# Nanobody replacements against a WYL domain-containing protein

The target was a WYL domain-containing protein from Deferribacterales.

Target sequence: MLLNLHERVRVGAVFDSSPKPVWFSLSGEKVVVKEICYRWKERSGSDIIHKYTVTDGFNVFELSFSAMDACWYLEAMDEGDGK

Starting nanobody, numbered sequentially along the chain: QVQLVESGGALVQPGGSLRLSCAASGFTFSNYNVRWYRQAPGKEREWVAAISWSGAYTTYEDSVKGRFTISRDDARNTVYLQMNSLKPEDTAVYYCAAKEFRFDSRGRLLNTYTHWGQGTQVTVSS

Predicted starting complex, target first:
């Protein structure tokens, strides 16, 4: 079951032409981004939200980066069944 | 449509070995994250092991590390759990689960669904 969130999250990112997430912190643990499966942008008023569907090889997560806030958010994740 | 069938559960003495199988129909494991869970009588179901859909990454619950090995055989559409050095506390019904991820046309994660097998009984007793 999908958990919809909007929680500020610490992300390690590399800038090339736009931010590229490499890892993020979840519940005090480092989650390494093995693959960016999808990426797109959304407009929210005057803000541009960079969106990423990423995987650590086991689970899938949706991350966002607000250009205006200069902050990363965890938008969605699978509901955990103990892991 | 989607169906998972576990097999290989048996009665075995402490220190013994078993290999569990999880065979899939209606989908291919190569596109799914597969996990093993177990449930002992009177206890909550707990996670045991997971294998990435690429097969490149495996992870294990601490009490089974070094004793259990999860693997996949894409040609047979089957995931295995090799259980060695079995202990009485490993006694449980073992379930495999396949997690499906659904995306919209842009790649937004829309839904996840977990497909469960019926379980196979493992009993470790002298």
């Amino acid at each position: 079951m999908l958990l919809n969130l909007h929680e500020r999250v610490r992300v390690g990112a590399v800038f090339d032409s736009s931010p590229k997430p490499v890892w993020f912190s979840l519940s005090g643990e480092k989650v390494v981004v093995k693959e960016i499966c999808y990426r797109w942008k959304e407009r929210s008023g005057s803000d541009i939200i960079h969106k990423y569907t990423v995987t650590d090889g086991f689970n899938v997560f949706e991350l966002s980066f607000s250009a205006m806030d200069a902050c990363w958010y965890l938008e969605a994740m699978d509901e955990g069944d103990g892991k | 449509q989607v169906q998972l069938v576990e097999s290989g559960g048996a009665l075995v003495q402490p220190g013994g070995s078993l290999r569990l199988s999880c065979a899939a129909s209606g989908f291919t494991f190569s596109n799914y994250n597969v996990r093993w869970y177990r449930q002992a009588p009177g206890k909550e179901r707990e996670w045991v092991a997971a294998i990435s859909w690429s097969g490149a990454y495996t992870t294990y619950e601490d009490s089974v590390k070094g004793r259990f090995t999860i693997s996949r055989d894409d040609a047979r559409n089957t995931v295995y759990l090799q259980m060695n050095s079995l202990k009485p506390e490993d006694t449980a019904v073992y379930y495999c689960a396949a997690k499906e991820f659904r995306f919209d046309s842009r790649g937004r994660l829309l839904n996840t669904y977990t497909h469960w097998g019926q379980g196979t009984q493992v009993t470790v007793s002298s």

All structures and binding outcomes described here were predicted computationally, and none was measured.

## Trial 1. W53Y and L109F

With W53Y and L109F, computed binding went down sharply. In the parent sequence, binder Trp53 (CDR2) lay against target Val60, and binder Leu109 (CDR3) against target Leu2 and Val60. The variant could not be placed reliably, so disruption of this hydrophobic patch was only a possible explanation.

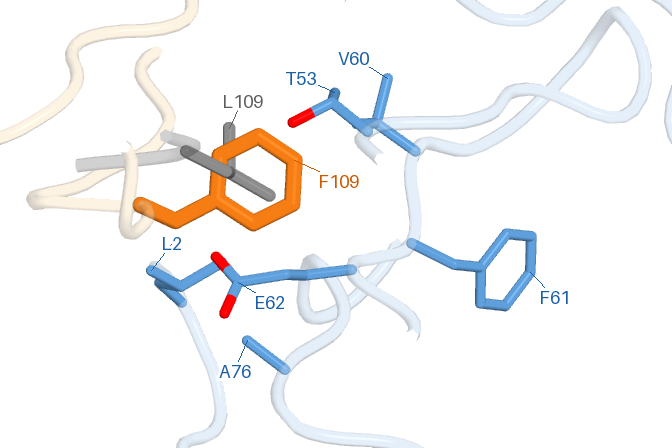
L109F, with the old side chain gray, the new one orange and target residues, including Leu2, Val60 and Ala76, blue. Dashes in these pictures mark polar contacts in a single prediction; the description keeps to bonds found in a majority of the models.

## Trial 2. S52D, Y57L and T112V

The combination of S52D, Y57L and T112V ranked worse than the parent sequence. Binder Ser52 had touched target Phe58, while binder Tyr57 had hydrogen-bonded to target Lys34, and binder Thr112 to target Asp78 and the Met1 backbone. Each replacement removed a hydroxyl group, but the modelled complex was too uncertain to show the consequences.

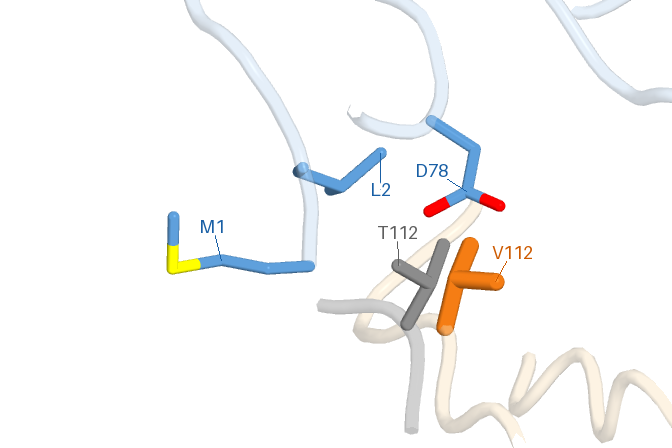
T112V beside target Met1, Leu2 and Asp78.

## Trial 3. N33F, Y57L and T112V

Together, N33F, Y57L and T112V were predicted to be beneficial and were carried forward. In CDR1, Phe33 exchanged a hydrogen bond to the target Phe58 backbone for broader contact across Gly57, Phe58 and Val60. Binder Leu57 and Val112 also gave up hydrogen bonds, the former resting against target Lys34 and the latter against Met1, Leu2 and Asp78. The binder's Leu109 backbone gained a hydrogen bond to target Glu62. Added nonpolar contact may have outweighed the polar losses.

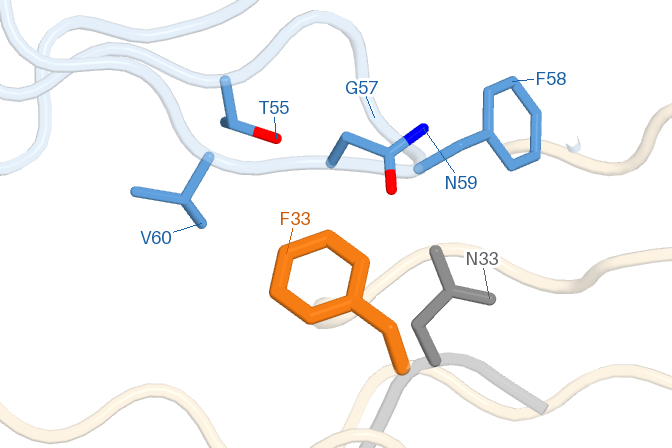
N33F beside target Gly57, Phe58 and Val60.

## Trial 4. S52D and N111G

Computed binding went up with S52D and N111G, and both entered the parent sequence. Binder Asp52 lost the serine's contact with target Gly57 and sat near the like-charged Glu35, while binder residue 111 only grazed target Leu2 before and after. These contacts did not explain the gain, although elsewhere binder Arg35 and Leu57 settled against target Phe58 and Gly57, respectively.

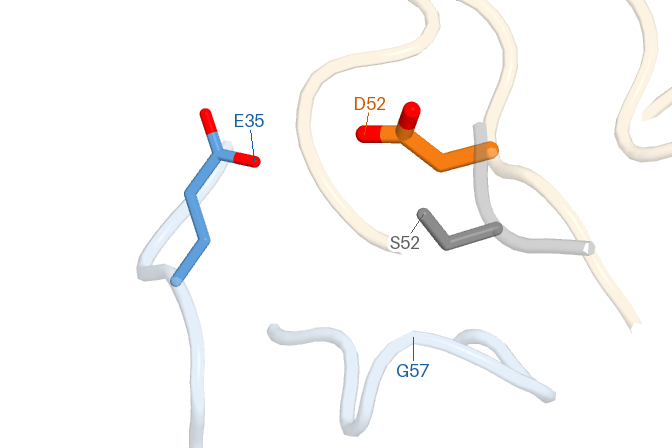
S52D with target Glu35 and Gly57.

## Trial 5. F33L, R35L and G107M

F33L, R35L and G107M were jointly predicted to be strongly deleterious. Binder Phe33 had covered target Gly57, Phe58 and Val60, and binder Arg35 had hydrogen-bonded to target Asn59 and the Phe58 backbone. In CDR3, the Gly107 backbone had bonded to target Thr53. No dependable complex emerged, but leucine could supply neither the aromatic face nor the arginine's hydrogen-bond donors.

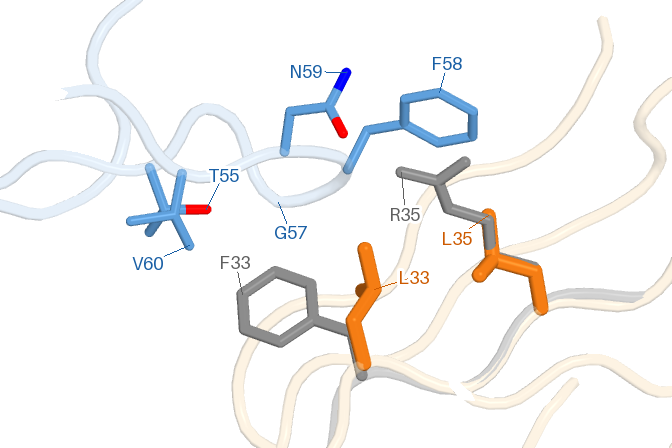
F33L and R35L near target Phe58 and Asn59, with the variant superimposed on the earlier design's pose.

## Trial 6. S54D and Y113A

The variant carrying S54D and Y113A ranked far worse. Neither binder position had previously held a stable target contact, and Ala113 still made none. Binder Asp54 and Asp52 formed salt bridges with target Lys34, but binder Arg35 and Trp47 lost their packing against target Phe58. The new charge pairing may not have compensated, or Tyr113 may have supported the CDR3 conformation.

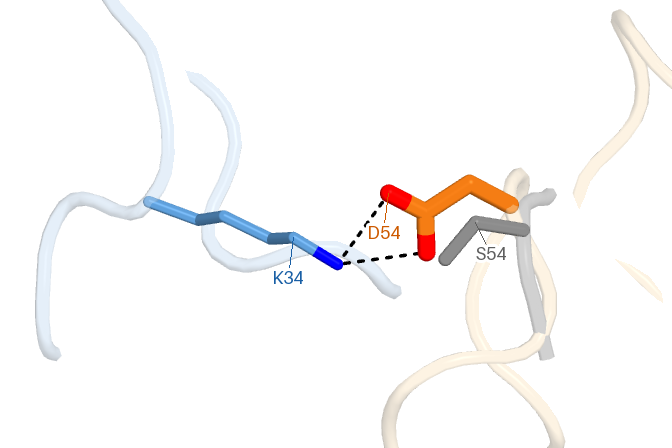
S54D and target Lys34, with the old binder superimposed on the new pose.

## Trial 7. L57K and L109F

L57K with L109F was predicted to be severely damaging. Binder Leu57 had contacted target Lys34 and Gly57, and binder Leu109 had nestled among target Leu2, Val60 and Ala76. The variant's position was unresolved, leaving repulsion between lysines and crowding by the phenyl ring as conjectures.

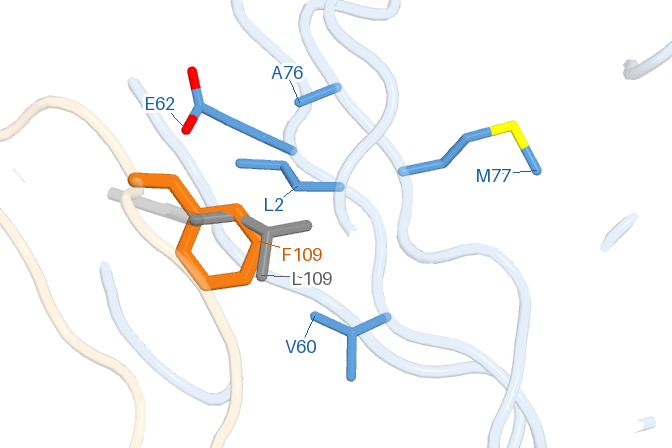
L109F among target Leu2, Val60, Glu62 and Ala76.

## Trial 8. R35I and F101M

Computed binding fell steeply with R35I and F101M. Binder Ile35 still touched target Phe58 but lacked the arginine's hydrogen bonds to that backbone and to Asn59. Met101 in CDR3 preserved contact with target Val60, yet binder Trp53 and Phe103 lost theirs, and binder Phe33 left target Phe58. This suggested a general loosening of the aromatic cluster.

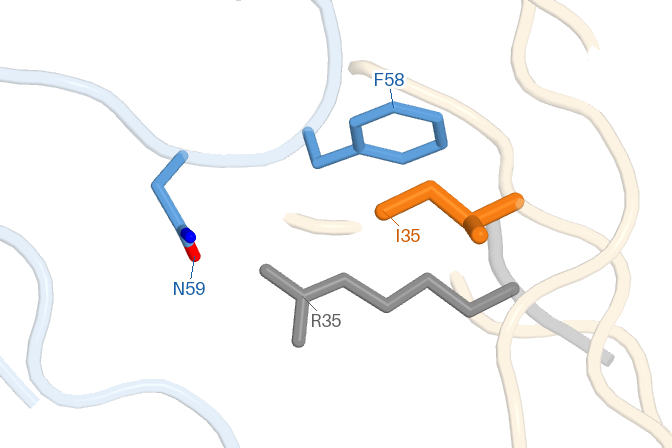
R35I beside target Phe58 and Asn59.

## Trial 9. D52E, T59P and R106Y

D52E, T59P and R106Y together ranked worse. In CDR2, Glu52 remained near the like charge of target Glu35, and Pro59 made fuller contact with target Gly57 and Phe58. Binder Tyr106 stayed against target Trp40 but lost the arginine's salt bridge to Glu42, a cost that may have exceeded the packing gains.

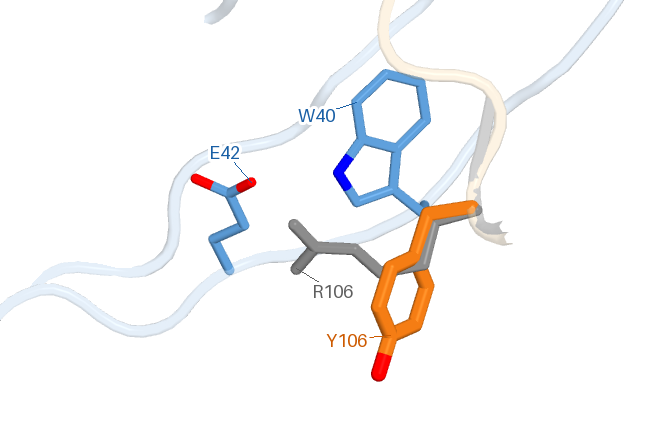
R106Y with target Trp40 and Glu42.

## Trial 10. L57Y and F101V

The pair L57Y and F101V was predicted to be highly deleterious. Binder Tyr57 touched target Lys34 but no longer Gly57, and binder Val101 still reached target Val60. As in trial 8, the binder's Phe33 withdrew from target Phe58, and its Trp53 and Phe103 from target Val60. The recurrence suggested that Phe101 organized its neighbours, although neither trial isolated it.

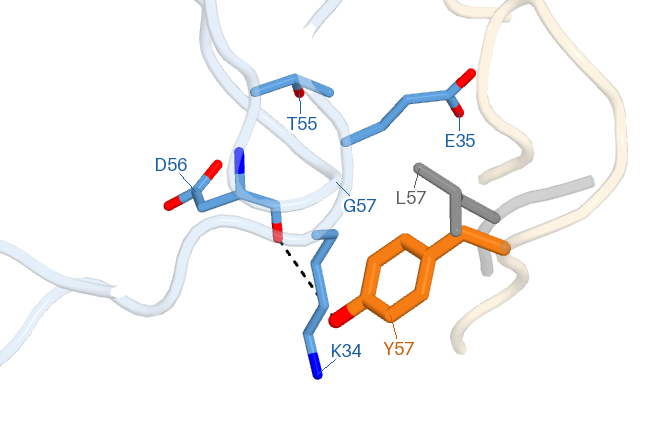
L57Y near target Lys34, Glu35 and Gly57.

## Trial 11. F101R and V112T

After F101R and V112T, computed binding went far down. Binder Phe101 had leaned on target Val60, and binder Val112 on target Leu2 and Asp78. The new contacts could not be assigned with confidence, but a charged arginine plausibly suited the nonpolar Val60 surface poorly.

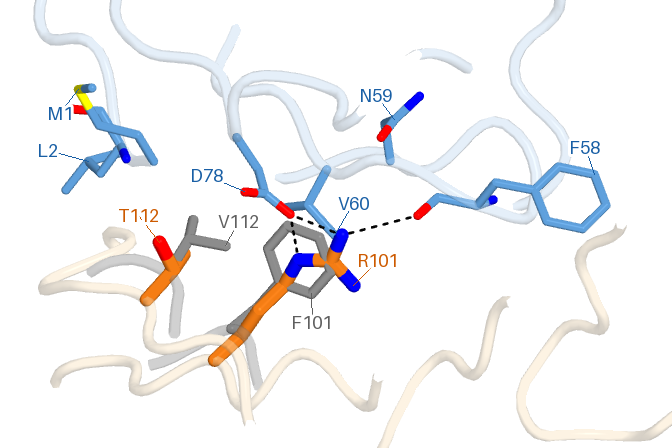
F101R and V112T with target Leu2, Val60 and Asp78.

## Trial 12. R35M, W53Y and L57K

A variant combining R35M, W53Y and L57K ranked far below the parent sequence. Its binding mode was uncertain. Binder Met35 could not reproduce the arginine's hydrogen bonds to target Phe58 and Asn59, and binder Tyr53 offered a smaller ring where tryptophan had met target Cys37 and Val60. Binder Lys57 may also have been repelled by target Lys34, which the leucine had touched.

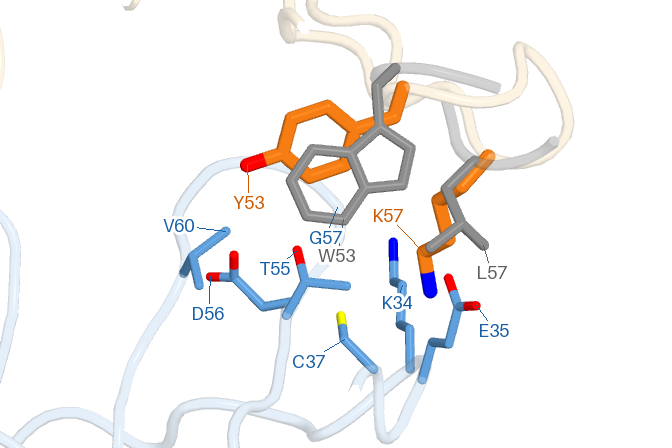
L57K and W53Y near target Lys34, Cys37 and Val60, with the variant overlaid on the earlier design's pose.

## Trial 13. F33N and L109H

F33N and L109H were predicted to be very damaging in combination. Both put polar groups where hydrophobic binder side chains had met the target, Phe33 at Gly57, Phe58 and Val60, and Leu109 at Leu2, Val60 and Ala76. Burying such groups is often costly, though no trustworthy complex was available to confirm this.

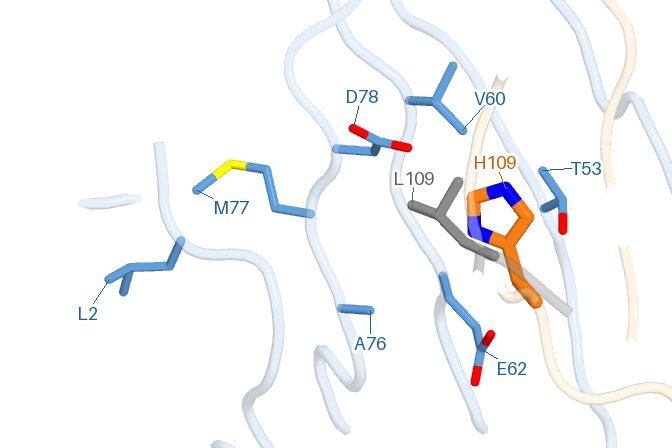
L109H among target Leu2, Val60 and Ala76.

## Trial 14. W53R and L109M

W53R and L109M were predicted to be advantageous as a pair and joined the parent sequence. Binder Arg53 traded contact with target Cys37 and Val60 for a salt bridge to Glu35. Binder Asp52, no longer close to that glutamate, paired with target Lys34. Binder Met109 kept the leucine's contacts and extended to target Phe61 and Glu62. Better charge matching and the reach of a flexible, unbranched side chain could both have contributed.

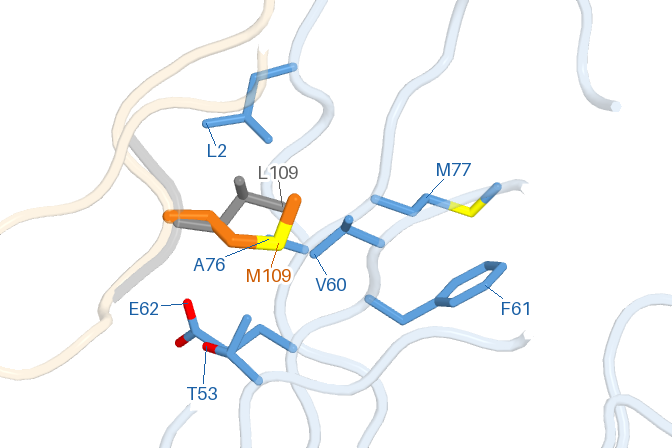
L109M with target Leu2, Val60, Phe61, Glu62 and Ala76.

## Trial 15. F103V, G107A and M109L

Computed binding dropped greatly with F103V, G107A and M109L, all in CDR3. Val103 retained contact with target Tyr38 but not Thr53 or Val60, and Leu109 lost packing against target Phe61, Glu62 and Ala76. Binder Ala107 kept its backbone hydrogen bond to target Thr53 and added contact with Tyr38 and Trp40, apparently without offsetting those losses.

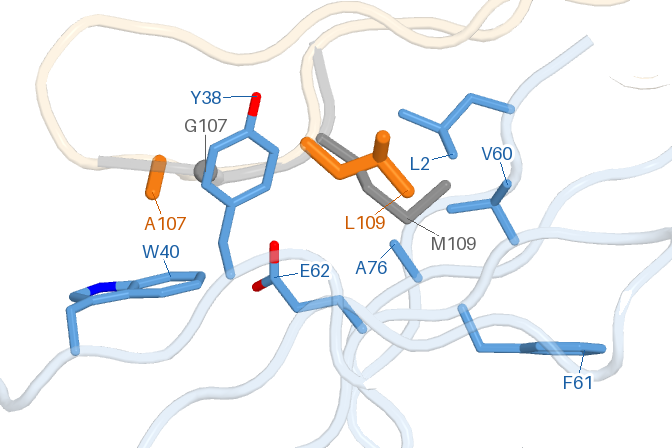
M109L and G107A with target Tyr38, Trp40, Val60 and Phe61.

## Trial 16. F33M and R108W

With F33M and R108W, the design ranked much worse. Binder Phe33 had spanned target Thr55, Gly57, Phe58 and Val60. Binder Arg108 had lain against target Trp40 and formed salt bridges with Glu42 and Glu62, despite the nearby Lys51. The variant lacked a credible placement, perhaps reflecting the loss of both ring and charge.

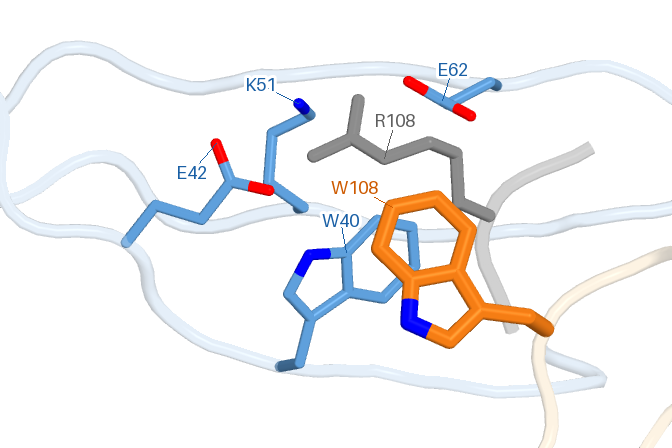
R108W among target Trp40, Glu42, Lys51 and Glu62.

## Trial 17. F101M and M109V

The replacements F101M and M109V were predicted to be strongly deleterious. Binder Met101 held target Val60 but released Asp78. Binder Val109 reached only target Leu2 and Thr53 and lost the backbone hydrogen bond to Glu62, suggesting that valine was too short for this site. Binder Phe103 again separated from target Val60.

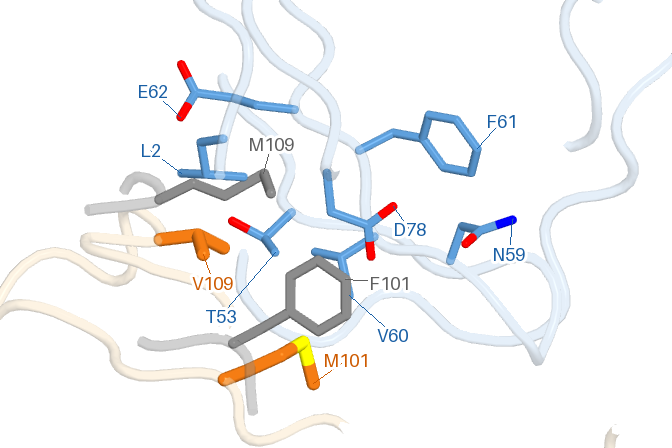
M109V and F101M with target Leu2, Thr53, Val60 and Asp78.

## Trial 18. K99P and G107L

K99P and G107L sent computed binding sharply down. Proline at binder position 99 abolished the salt bridges to target Asp78 and Asp81. Binder Leu107 gained contact with target Tyr38 and Trp40 but lost the backbone hydrogen bond to Thr53. Both replacements may also have restricted the CDR3 backbone.

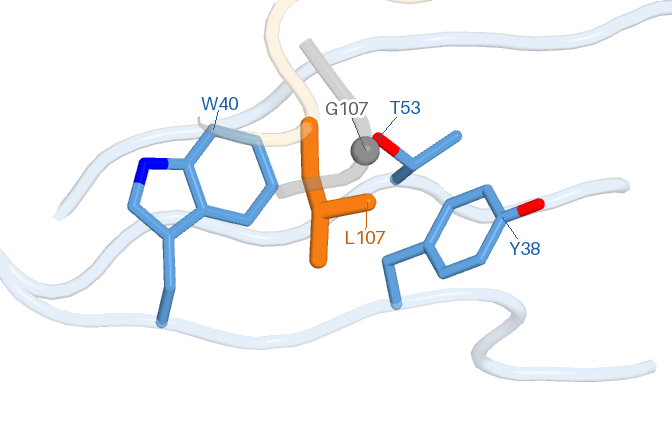
G107L beside target Tyr38, Trp40 and Thr53.

## Trial 19. S30K, F33N and V112S

The set S30K, F33N and V112S ranked worse. Binder position 30 made no persistent target contact either way. Binder Asn33 replaced broad packing with hydrogen bonds to the target Gly57 and Phe58 backbone, and binder Ser112 exchanged packing against target Met1 and Asp78 for a hydrogen bond to the latter. Binder Met109 also lost target Phe61 and Glu62. As in trial 3, nonpolar coverage seemed preferable.

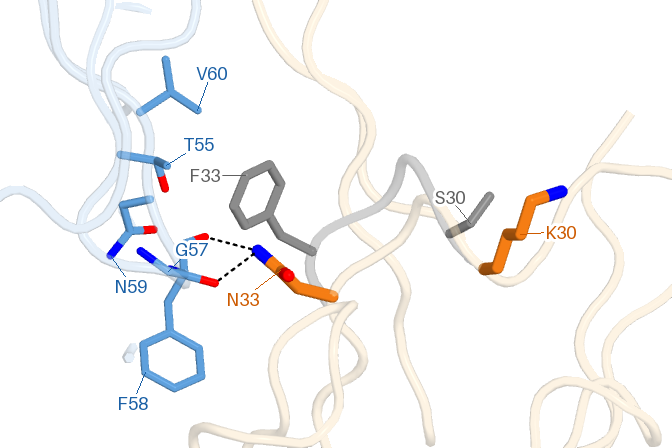
F33N and S30K, shown with target Gly57, Phe58 and Val60.

## The best design and what the predictions favored

The design from trial 14 was the best overall and ranked far better than the start. It carried N33F, S52D, W53R, Y57L, L109M, N111G and T112V.

Final sequence: QVQLVESGGALVQPGGSLRLSCAASGFTFSNYFVRWYRQAPGKEREWVAAIDRSGALTTYEDSVKGRFTISRDDARNTVYLQMNSLKPEDTAVYYCAAKEFRFDSRGRMLGVYTHWGQGTQVTVSS

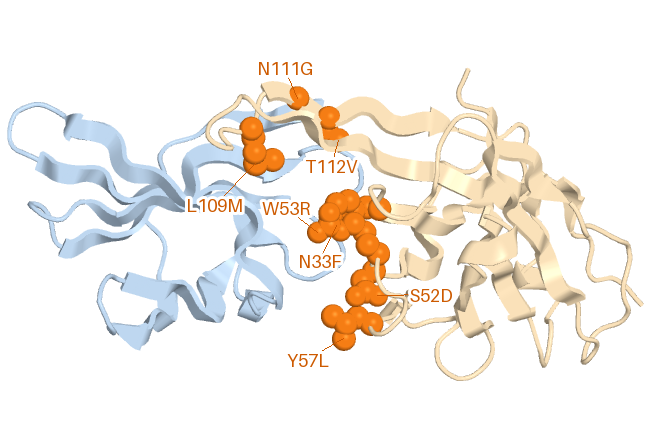
The final complex, with the target pale blue, the binder pale orange and side chains differing from the start as orange spheres.

Because replacements were always combined, preferences at single positions remained inferences. The predictions favored hydrophobic coverage around target Phe58 and Val60, with phenylalanine at binder positions 33, 101 and 103 and flexible methionine at 109, flanked by binder Leu57 and Val112.

Around this core, they favored complementary charges: binder Asp52 with target Lys34, binder Arg53 with target Glu35, binder Lys99 with target Asp78 and Asp81, and binder Arg106 and Arg108 over target Trp40 and the nearby glutamates. Binder Arg35 hydrogen-bonded to the target loop containing Phe58 and Asn59, and the binder's Gly107 backbone to target Thr53. Framework Tyr37 and Trp47 met target Asp81 and Lys83.

The predictions argued against replacing binder Arg35, Phe101 or Gly107, removing the rings at 33 or 103, neutralizing the basic CDR3 contacts, or placing lysine at 57, tyrosine at 53, or a ring or valine at 109. A new local contact was generally not enough when established packing or hydrogen bonds were lost around the hydrophobic core.